Q: The target is a bacterial DUF5666 domain-containing protein: MQRLTLFAAGLVLSTGALAHHGWSEYQSDKPLDLSGTIEQAGYEQPHGFVRLKTADNKTWLVVLAPPSRMESRGLAREMLKPGQRATVHGYPHRSKSDELRAENITIEGKKTELR

The starting nanobody, numbered sequentially along its chain, is: QVQLVETGGGLVQTGGSLRLSCKASGRTRFIIAIGWFRQAPGKERDFVAKINWVFGTTTYADSVKGRFTISRDNASNMVYLLMNNLKPEDTAVYYCAASTNLNSGRNIPSAFDYWGQGTQVTVSS

The predicted pose of the binder on its target:
């Protein structure tokens, strides 16, 4: 099997660290919508994140965008404070059952596109 | 709560190497980042290096890039600072610190919630 399907995608070439790379680790054909309360958030390189506690008492690691993208699109650091309600639309990780990468996040009615 | 304990400090000659260790215990699942800071006599605590606990990425102060390496042993909750090509200017008390808050991306002491006791590193000329 070739990696020919792969990567059309010379895009992968630009990732700096093996620990974080593009959307290929996520199931783009299986979108999910999650709603819950932010327990913790990070606003830092390479990606921001929230730990989102959903009504079924499960905590998801939701991968966001780099700070510069979040900032330019109006998602400020303080909007991600613990206790904040959020809804995310994104794609689950291929092998980690509690990880999702968000295409967008909605907080207090404001939807921010992260892709 | 998170507890941090540093070990590995000591006296070393210029050009030498030393490895500091930081053991994290307690509520470690809430750690976003662990970093090293250092404080020379009469000076403020300065950022040295940080490893992101979520993504594994590392950040270094310019003064230590290429000489120091921060790493993590996931299994033991250990963080290491390997310090090569040490200089007298590296003499300081080195502190391990953890951040669990939104400011974890900032490389300043106020962004870190938990601190170890510090370990002395002395580099003789």
């Amino acid at each position: 099997m070739q990696r020919l399907t792969l990567f059309a995608a010379g895009l992968v070439l630009s990732t700096g660290a093996l620990a974080h790379h593009g959307w290929s680790e996520y199931q783009s054909d299986k979108p999910l919508d999650l709603s819950g309360t932010i327990e913790q958030a990070g606003y830092e390189q390479p990606h921001g994140f929230v730990r989102l506690k959903t009504a079924d008492n499960k905590t998801w690691l939701v991968v966001l965008a780099p700070p510069s993208r979040m900032e330019s699109r109006g998602l400020a650091r303080e909007m991600l404070k613990p206790g904040q309600r959020a809804t995310v639309h994104g794609y689950p990780h291929r092998s980690k059952s509690d990880e999702l990468r968000a295409e967008n996040i909605t907080i207090e009615g404001k939807k921010t596109e992260l892709r | 709560q998170v507890q941090l304990v540093e070990t590995g400090g000591g006296l070393v000659q210029t050009g030498g190497s030393l490895r500091l260790s930081c053991k994290a215990s307690g509520r470690t699942r809430f750690i976003i980042a662990i970093g090293w800071f250092r404080q020379a006599p009469g000076k403020e605590r300065d950022f040295v290096a940080k490893i992101n606990w979520v993504f594994g990425t590392t950040t270094y102060a310019d003064s230590v890039k290429g000489r120091f390496t921060i790493s993590r042993d996931n299994a033991s909750n250990m963080v290491y600072l390997l310090m090569n090509n040490l200089k007298p200017e590296d003499t300081a008390v080195y502190y391990c610190a953890a951040s669990t808050n939104l400011n974890s991306g900032r490389n300043i002491p106020s962004a870190f919630d938990y601190w170890g006791q510090g370990t002395q590193v002395t580099v003789s000329s």

A: All structures and outcomes here are computational predictions, and none comes from an assay.

Q: What do Ser104Arg and Arg106Tyr do in the binder's CDR3?

A: Predicted binding is much stronger, and this becomes the working design. Tyr106 rests against target Arg77, replacing a like charge that probably repelled it. Position 104 trades a hydrogen bond to target Glu44 for bonds to Arg77. The pose shifts, and binder Lys50 gains a salt bridge to Glu44.

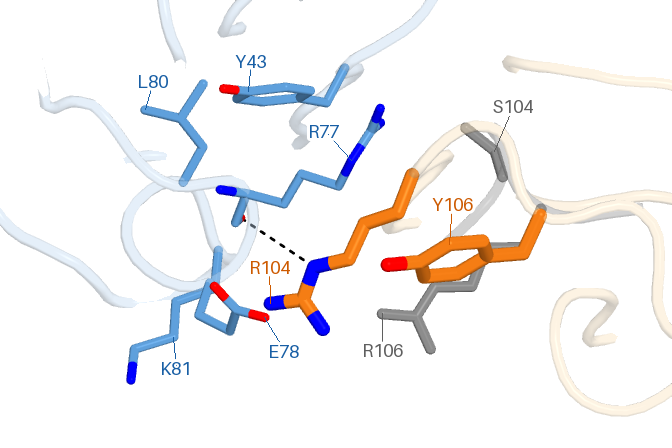
Ser104Arg and Arg106Tyr near target Arg77 and Glu78, with the old binder overlaid on the new pose, old side chains gray, new ones orange and target residues blue. Throughout, dashed lines are the polar contacts of just the one model drawn; only those that persist from model to model count as bonds in the text.

Q: What about Asn103Ser and Ile108Thr, also in CDR3?

A: The pair underperforms in silico. Ser103 keeps the hydrogen bonds to target Ala41, Tyr43 and Glu44, and position 108 makes no lasting contact either way. The pose moves, but the contacts don't explain the loss.

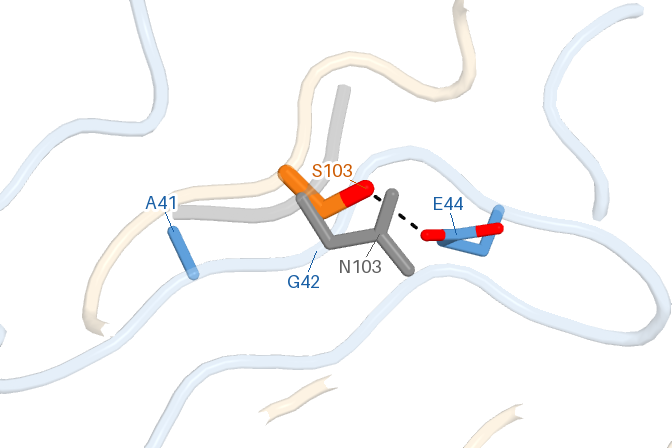
Asn103Ser beside target Ala41, Gly42 and Glu44.

Q: And Thr59Asn in CDR2 with Asn101Gly in CDR3?

A: Predicted affinity is lower. Position 59 still only grazes target Glu44, and Gly101 retains the backbone bond to target Ala41. Glycine may make the loop too flexible.

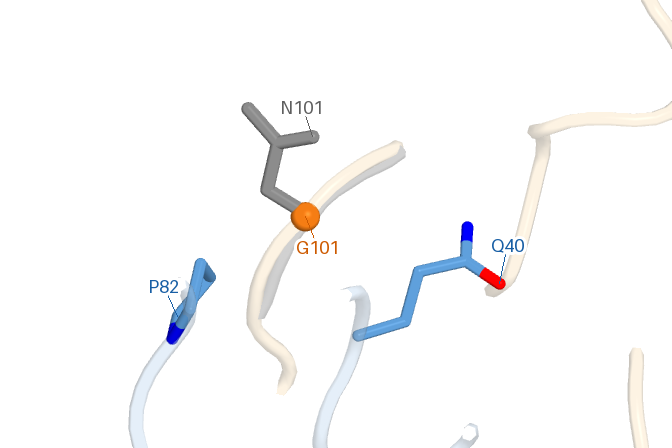
Asn101Gly near target Gln40 and Pro82.

Q: How do Ile51Val and Trp53Asp fare in CDR2?

A: They are computed to be favorable, and both join the working design. Neither position steadily contacts the target before or after, so the effect seems indirect. The pose shifts and CDR3 slips along: binder Leu102 now pairs with the backbone of target Ala41 and Tyr43, while binder Asn103 lies against Ala41 and bonds to the backbone of target Leu80.

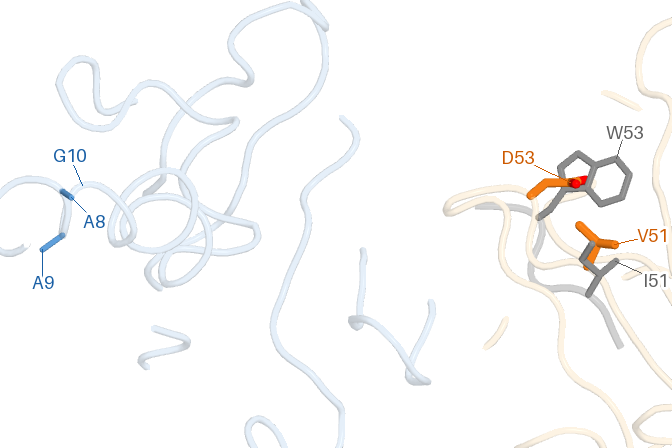
Ile51Val and Trp53Asp with target Ala8, Ala9 and Gly10.

Q: What happens with Phe30Val in CDR1 and Leu102Asn in CDR3?

A: Predicted binding is much weaker. Val30 keeps the backbone hydrogen bond to target Gln40. Asn102 replaces leucine's packing against target Glu44 with a hydrogen bond, and binder Asn103 loses its hold on target Ala41 and Leu80. The new polar bonds may not repay the lost packing.

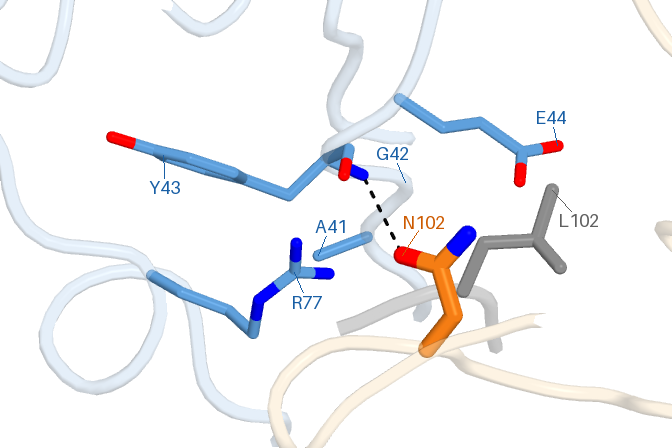
Leu102Asn near target Gly42, Tyr43 and Glu44, with the old binder overlaid on the new pose.

Q: And Val54Met in CDR2 with Gly105Tyr in CDR3?

A: The calculation strongly disfavors them and finds no reliable placement for the binder. In the working design, Val54 sits against target Phe49 and Leu61, and Gly105 brushes target Arg77. Larger side chains could crowd either site.

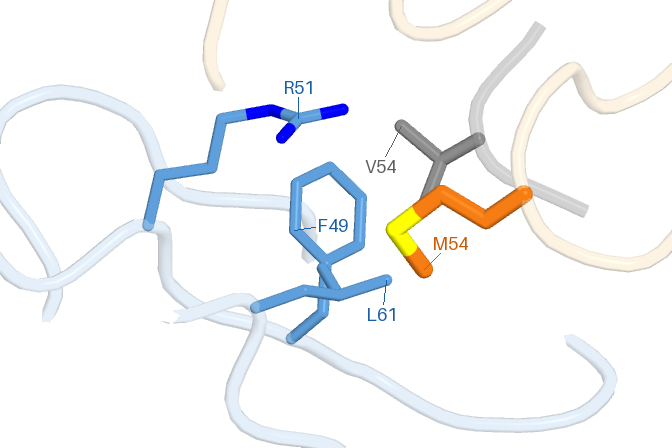
Val54Met beside target Phe49, Arg51 and Leu61.

Q: What comes of Lys50Ser in CDR2 with Asn103Asp?

A: Predicted affinity is far lower, and the binding geometry is uncertain. Serine cannot replace lysine's salt bridge to target Glu44. Aspartate also lacks the amide hydrogens that asparagine probably uses to bond to the backbone of target Leu80. Either loss could matter.

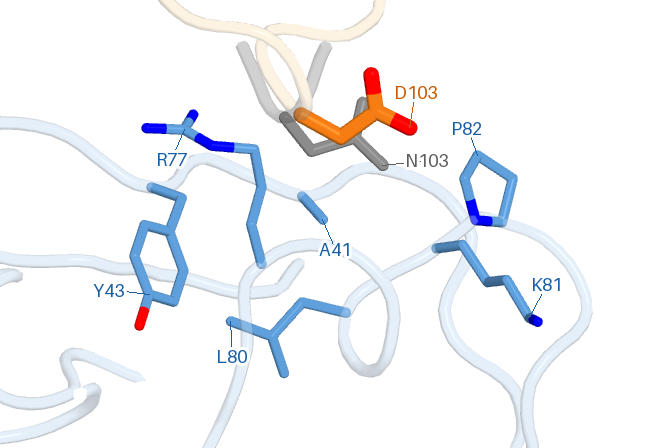
Asn103Asp near target Ala41 and Leu80, with the variant overlaid on the earlier pose.

Q: How about Phe30Ser with Asn52Phe in CDR2?

A: This variant underperforms badly in silico, without settling into a dependable pose. Phenylalanine cannot reproduce Asn52's hydrogen bond to target Glu44 and adds bulk at a polar site. Phe30 bonds to target Gln40 through its backbone, though losing its ring may also contribute.

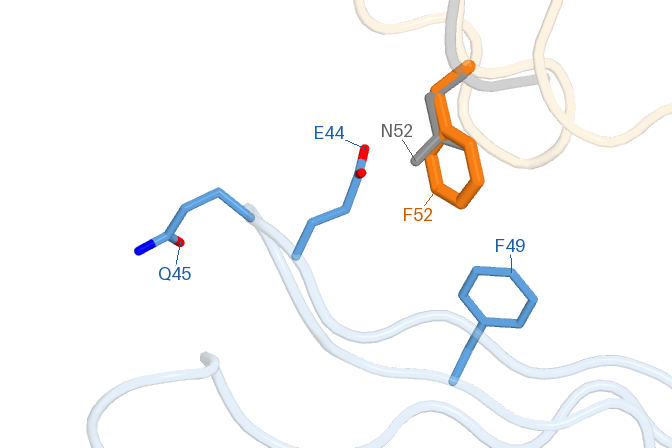
Asn52Phe near target Glu44, Gln45 and Phe49, with the variant overlaid on the earlier pose.

Q: What do Phe30Gln and Asn101Met do?

A: They are computed to be unfavorable. Gln30 preserves the backbone bond to target Gln40. Met101 touches target Gln40, Ala41 and Pro82 but gives up asparagine's hydrogen bond to the Ala41 backbone, possibly a poor exchange.

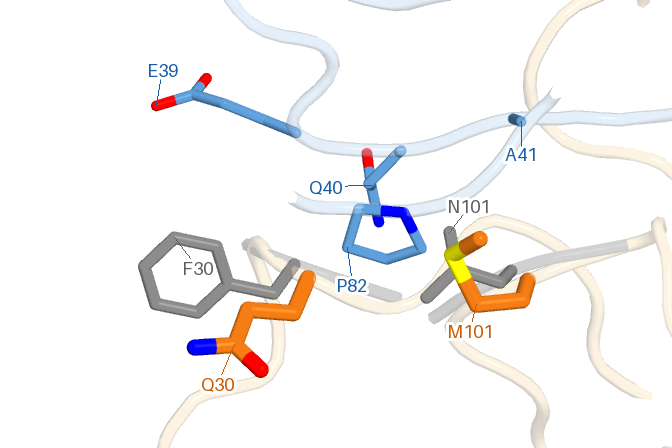
Asn101Met and Phe30Gln near target Gln40, Ala41 and Pro82.

Q: And Phe55Leu in CDR2 together with Gly105Tyr?

A: Predicted binding is far weaker. Phe55 covers target Pro46, His47, Phe49 and Val63, whereas leucine reaches only Phe49, suggesting that this patch suits a broad ring. Tyr105 only skims target Arg77, as glycine does, but might strain the loop.

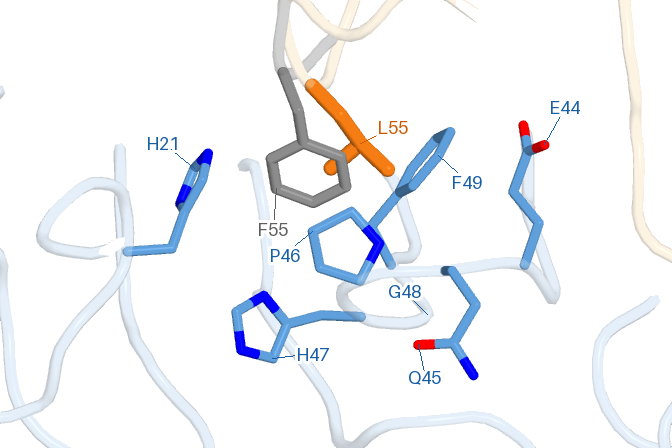
Phe55Leu beside target Pro46, His47 and Phe49.

Q: What about a round with Thr57Trp in CDR2 and Asn103Ile?

A: Predicted affinity is about the same, so the working design stays. Trp57 extends threonine's contact with target Pro46 to Gln45 and His47, while binder Phe55 loses Pro46. Ile103 gives up a hydrogen bond but nestles against target Ala41, Leu80 and Lys81. Gains and losses may cancel.

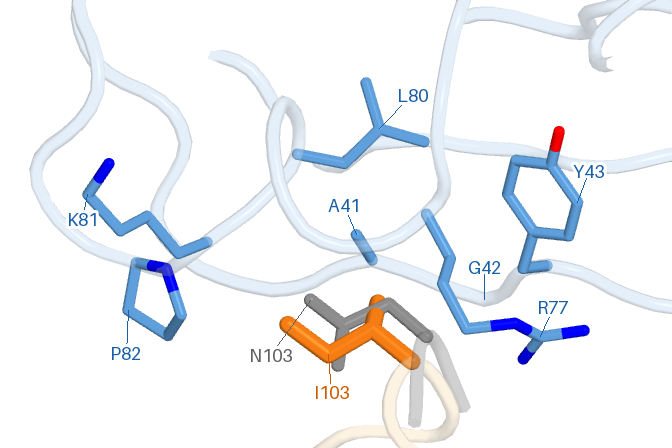
Asn103Ile near target Ala41, Leu80 and Lys81, with the old binder overlaid on the new pose.

Q: How do Asn52Lys and Asn103Trp fare?

A: They are heavily disfavored by the calculation. Lys52 turns the hydrogen bond with target Glu44 into a salt bridge. Trp103 loses the bond to target Leu80 but spreads over Ala41, Glu78, Lys81 and Pro82. These plausible-looking contacts don't account for the drop.

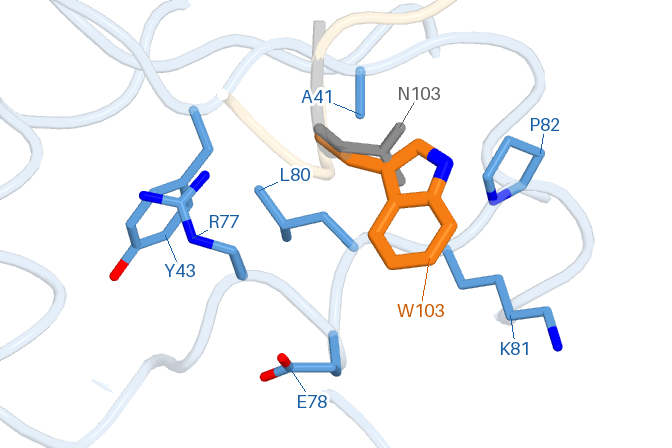
Asn103Trp among target Ala41, Glu78, Lys81 and Pro82.

Q: And Thr100Ser with Asn103Gly in CDR3?

A: Predicted affinity is much lower. Ser100 keeps the backbone bond to target Gln40. Gly103 pairs with the backbone of target Ala41, but has no side chain to pack there or reach Leu80, and may loosen the loop.

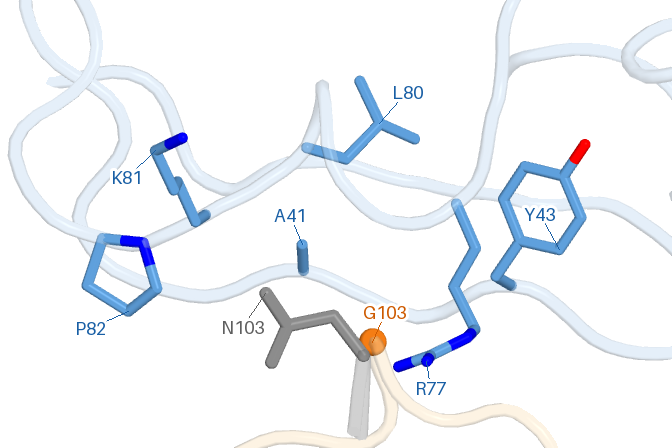
Asn103Gly near target Ala41 and Leu80.

Q: What do Asn101Arg and Leu102Phe bring?

A: The pair outperforms the working design in silico and is carried forward. The pose shifts, and Phe102 lies against target Ala41, Arg77, Leu80, Lys81 and Pro82, whose nonpolar parts plausibly suit its ring. Binder Asn103 takes back the backbone pairing with target Ala41 and Tyr43 from position 102 and bonds to Glu44. Arg101 stays against target Pro82 and bonds to Ala41 through its backbone. Neither substitution can be credited alone.

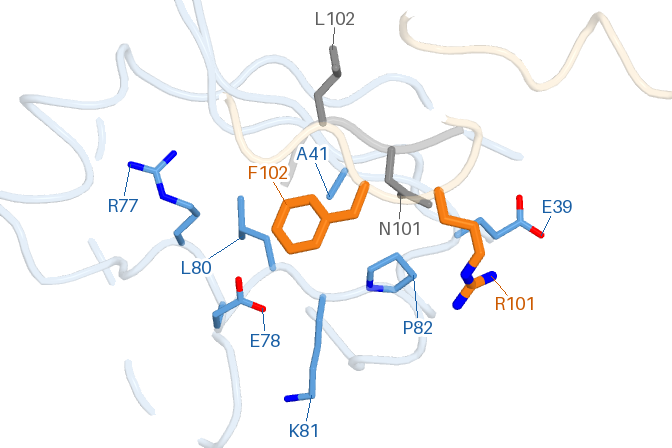
Leu102Phe and Asn101Arg near target Ala41, Arg77, Leu80 and Pro82.

Q: How about Gly105Asn and Tyr106Phe?

A: They are computed to be highly unfavorable. Tyr106 both touches and hydrogen-bonds to target Arg77, whereas phenylalanine, lacking the hydroxyl, lies against target Glu44 in a shifted pose. Asn105 makes little contact, but may resist a backbone shape that glycine allows.

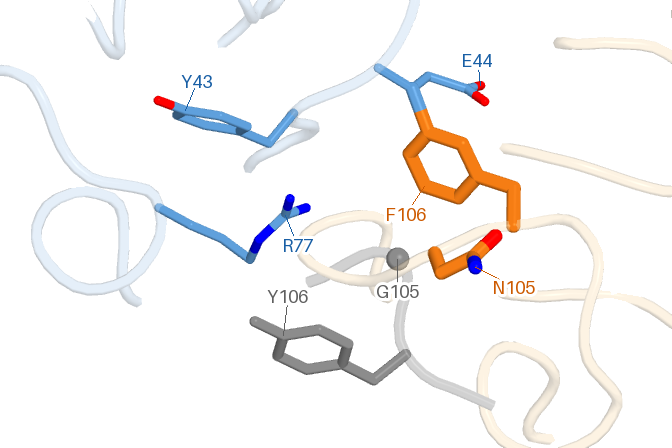
Gly105Asn and Tyr106Phe near target Tyr43, Glu44 and Arg77.

Q: And Ile32Val in CDR1 with Asn103Trp?

A: Predicted binding is much weaker. Val32 keeps contact with target Phe49 and adds Gln40. Trp103 retains the backbone pairing but loses the bond to target Glu44, and binder Arg101 lets go of target Ala41 and Pro82. The large ring may disturb the loop.

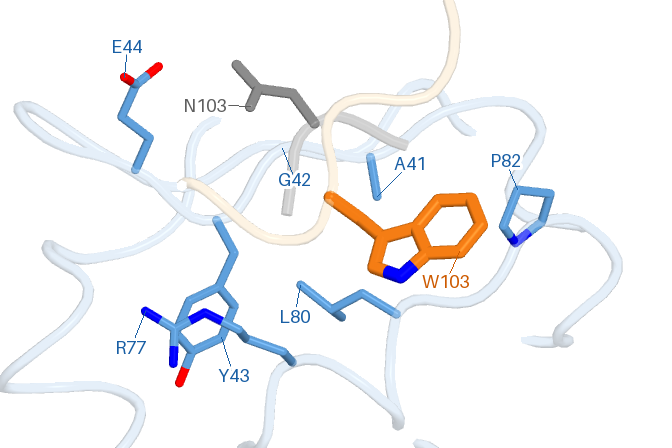
Asn103Trp beside target Ala41, Tyr43 and Glu44.

Q: What happens with Phe30Leu and Asn103Leu?

A: Predicted binding is essentially unchanged, and neither is adopted. Both positions keep their backbone bonds. Leu103 packs against target Glu44 and Phe49, perhaps offsetting the lost hydrogen bond to Glu44.

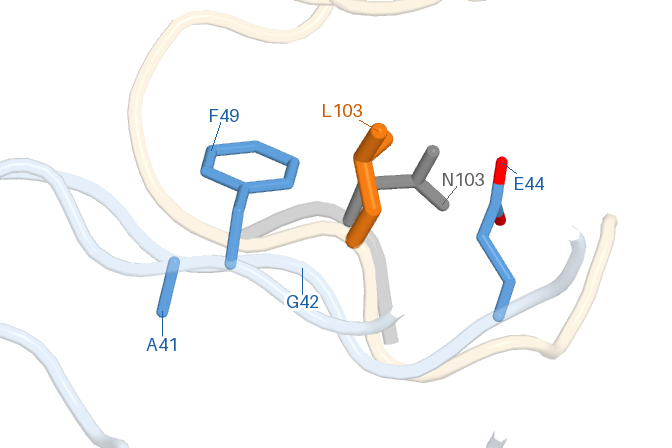
Asn103Leu beside target Glu44 and Phe49.

Q: And Phe30Arg with Phe55Ile?

A: This pair underperforms by a wide margin in silico. Arg30 keeps the backbone bond to target Gln40. Ile55 still meets target Pro46, His47 and Phe49 but loses His21. The pose shifts, and binder Phe102 parts from target Arg77 and Lys81, so the ring at 55 may help seat the whole binder.

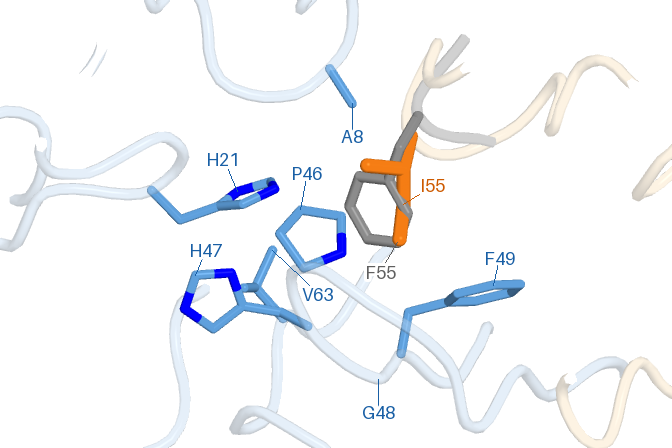
Phe55Ile near target His21, Pro46, His47 and Phe49.

Q: Which design comes out best overall?

A: The one carrying Ile51Val, Trp53Asp, Asn101Arg, Leu102Phe, Ser104Arg and Arg106Tyr. Its predicted binding is far stronger than the starting nanobody's, and its interface is modelled with confidence.

Its sequence is: QVQLVETGGGLVQTGGSLRLSCKASGRTRFIIAIGWFRQAPGKERDFVAKVNDVFGTTTYADSVKGRFTISRDNASNMVYLLMNNLKPEDTAVYYCAASTRFNRGYNIPSAFDYWGQGTQVTVSS

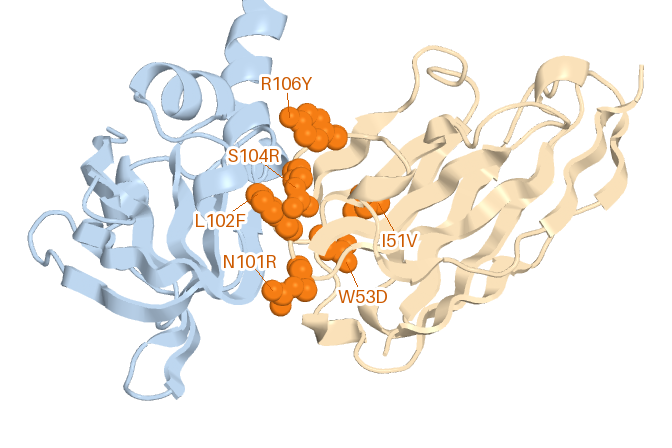
The whole final complex, with the target pale blue, the binder pale orange and side chains that differ from the start as orange spheres.

Q: What does this target want from a binder?

A: The predictions favor a CDR3 whose backbone bonds to target Gln40, Ala41 and Tyr43, with an aromatic Phe102 against the patch around target Leu80 and Pro82. They favor Tyr106 beside target Arg77, and Arg104 reaching target Glu78 for a salt bridge. In CDR2, they favor positive Lys50 and polar Asn52 around target Glu44, with compact Val54 and aromatic Phe55 against target Phe49.

Because the substitutions come in pairs, lessons about single positions are inferences. Binder position 103 appears to accept asparagine, leucine or isoleucine, while variants with glycine, serine, aspartate or tryptophan there fall behind. The predictions also argue against a positive charge at 106, replacing Gly105, or trading the ring at 55 for an aliphatic side chain.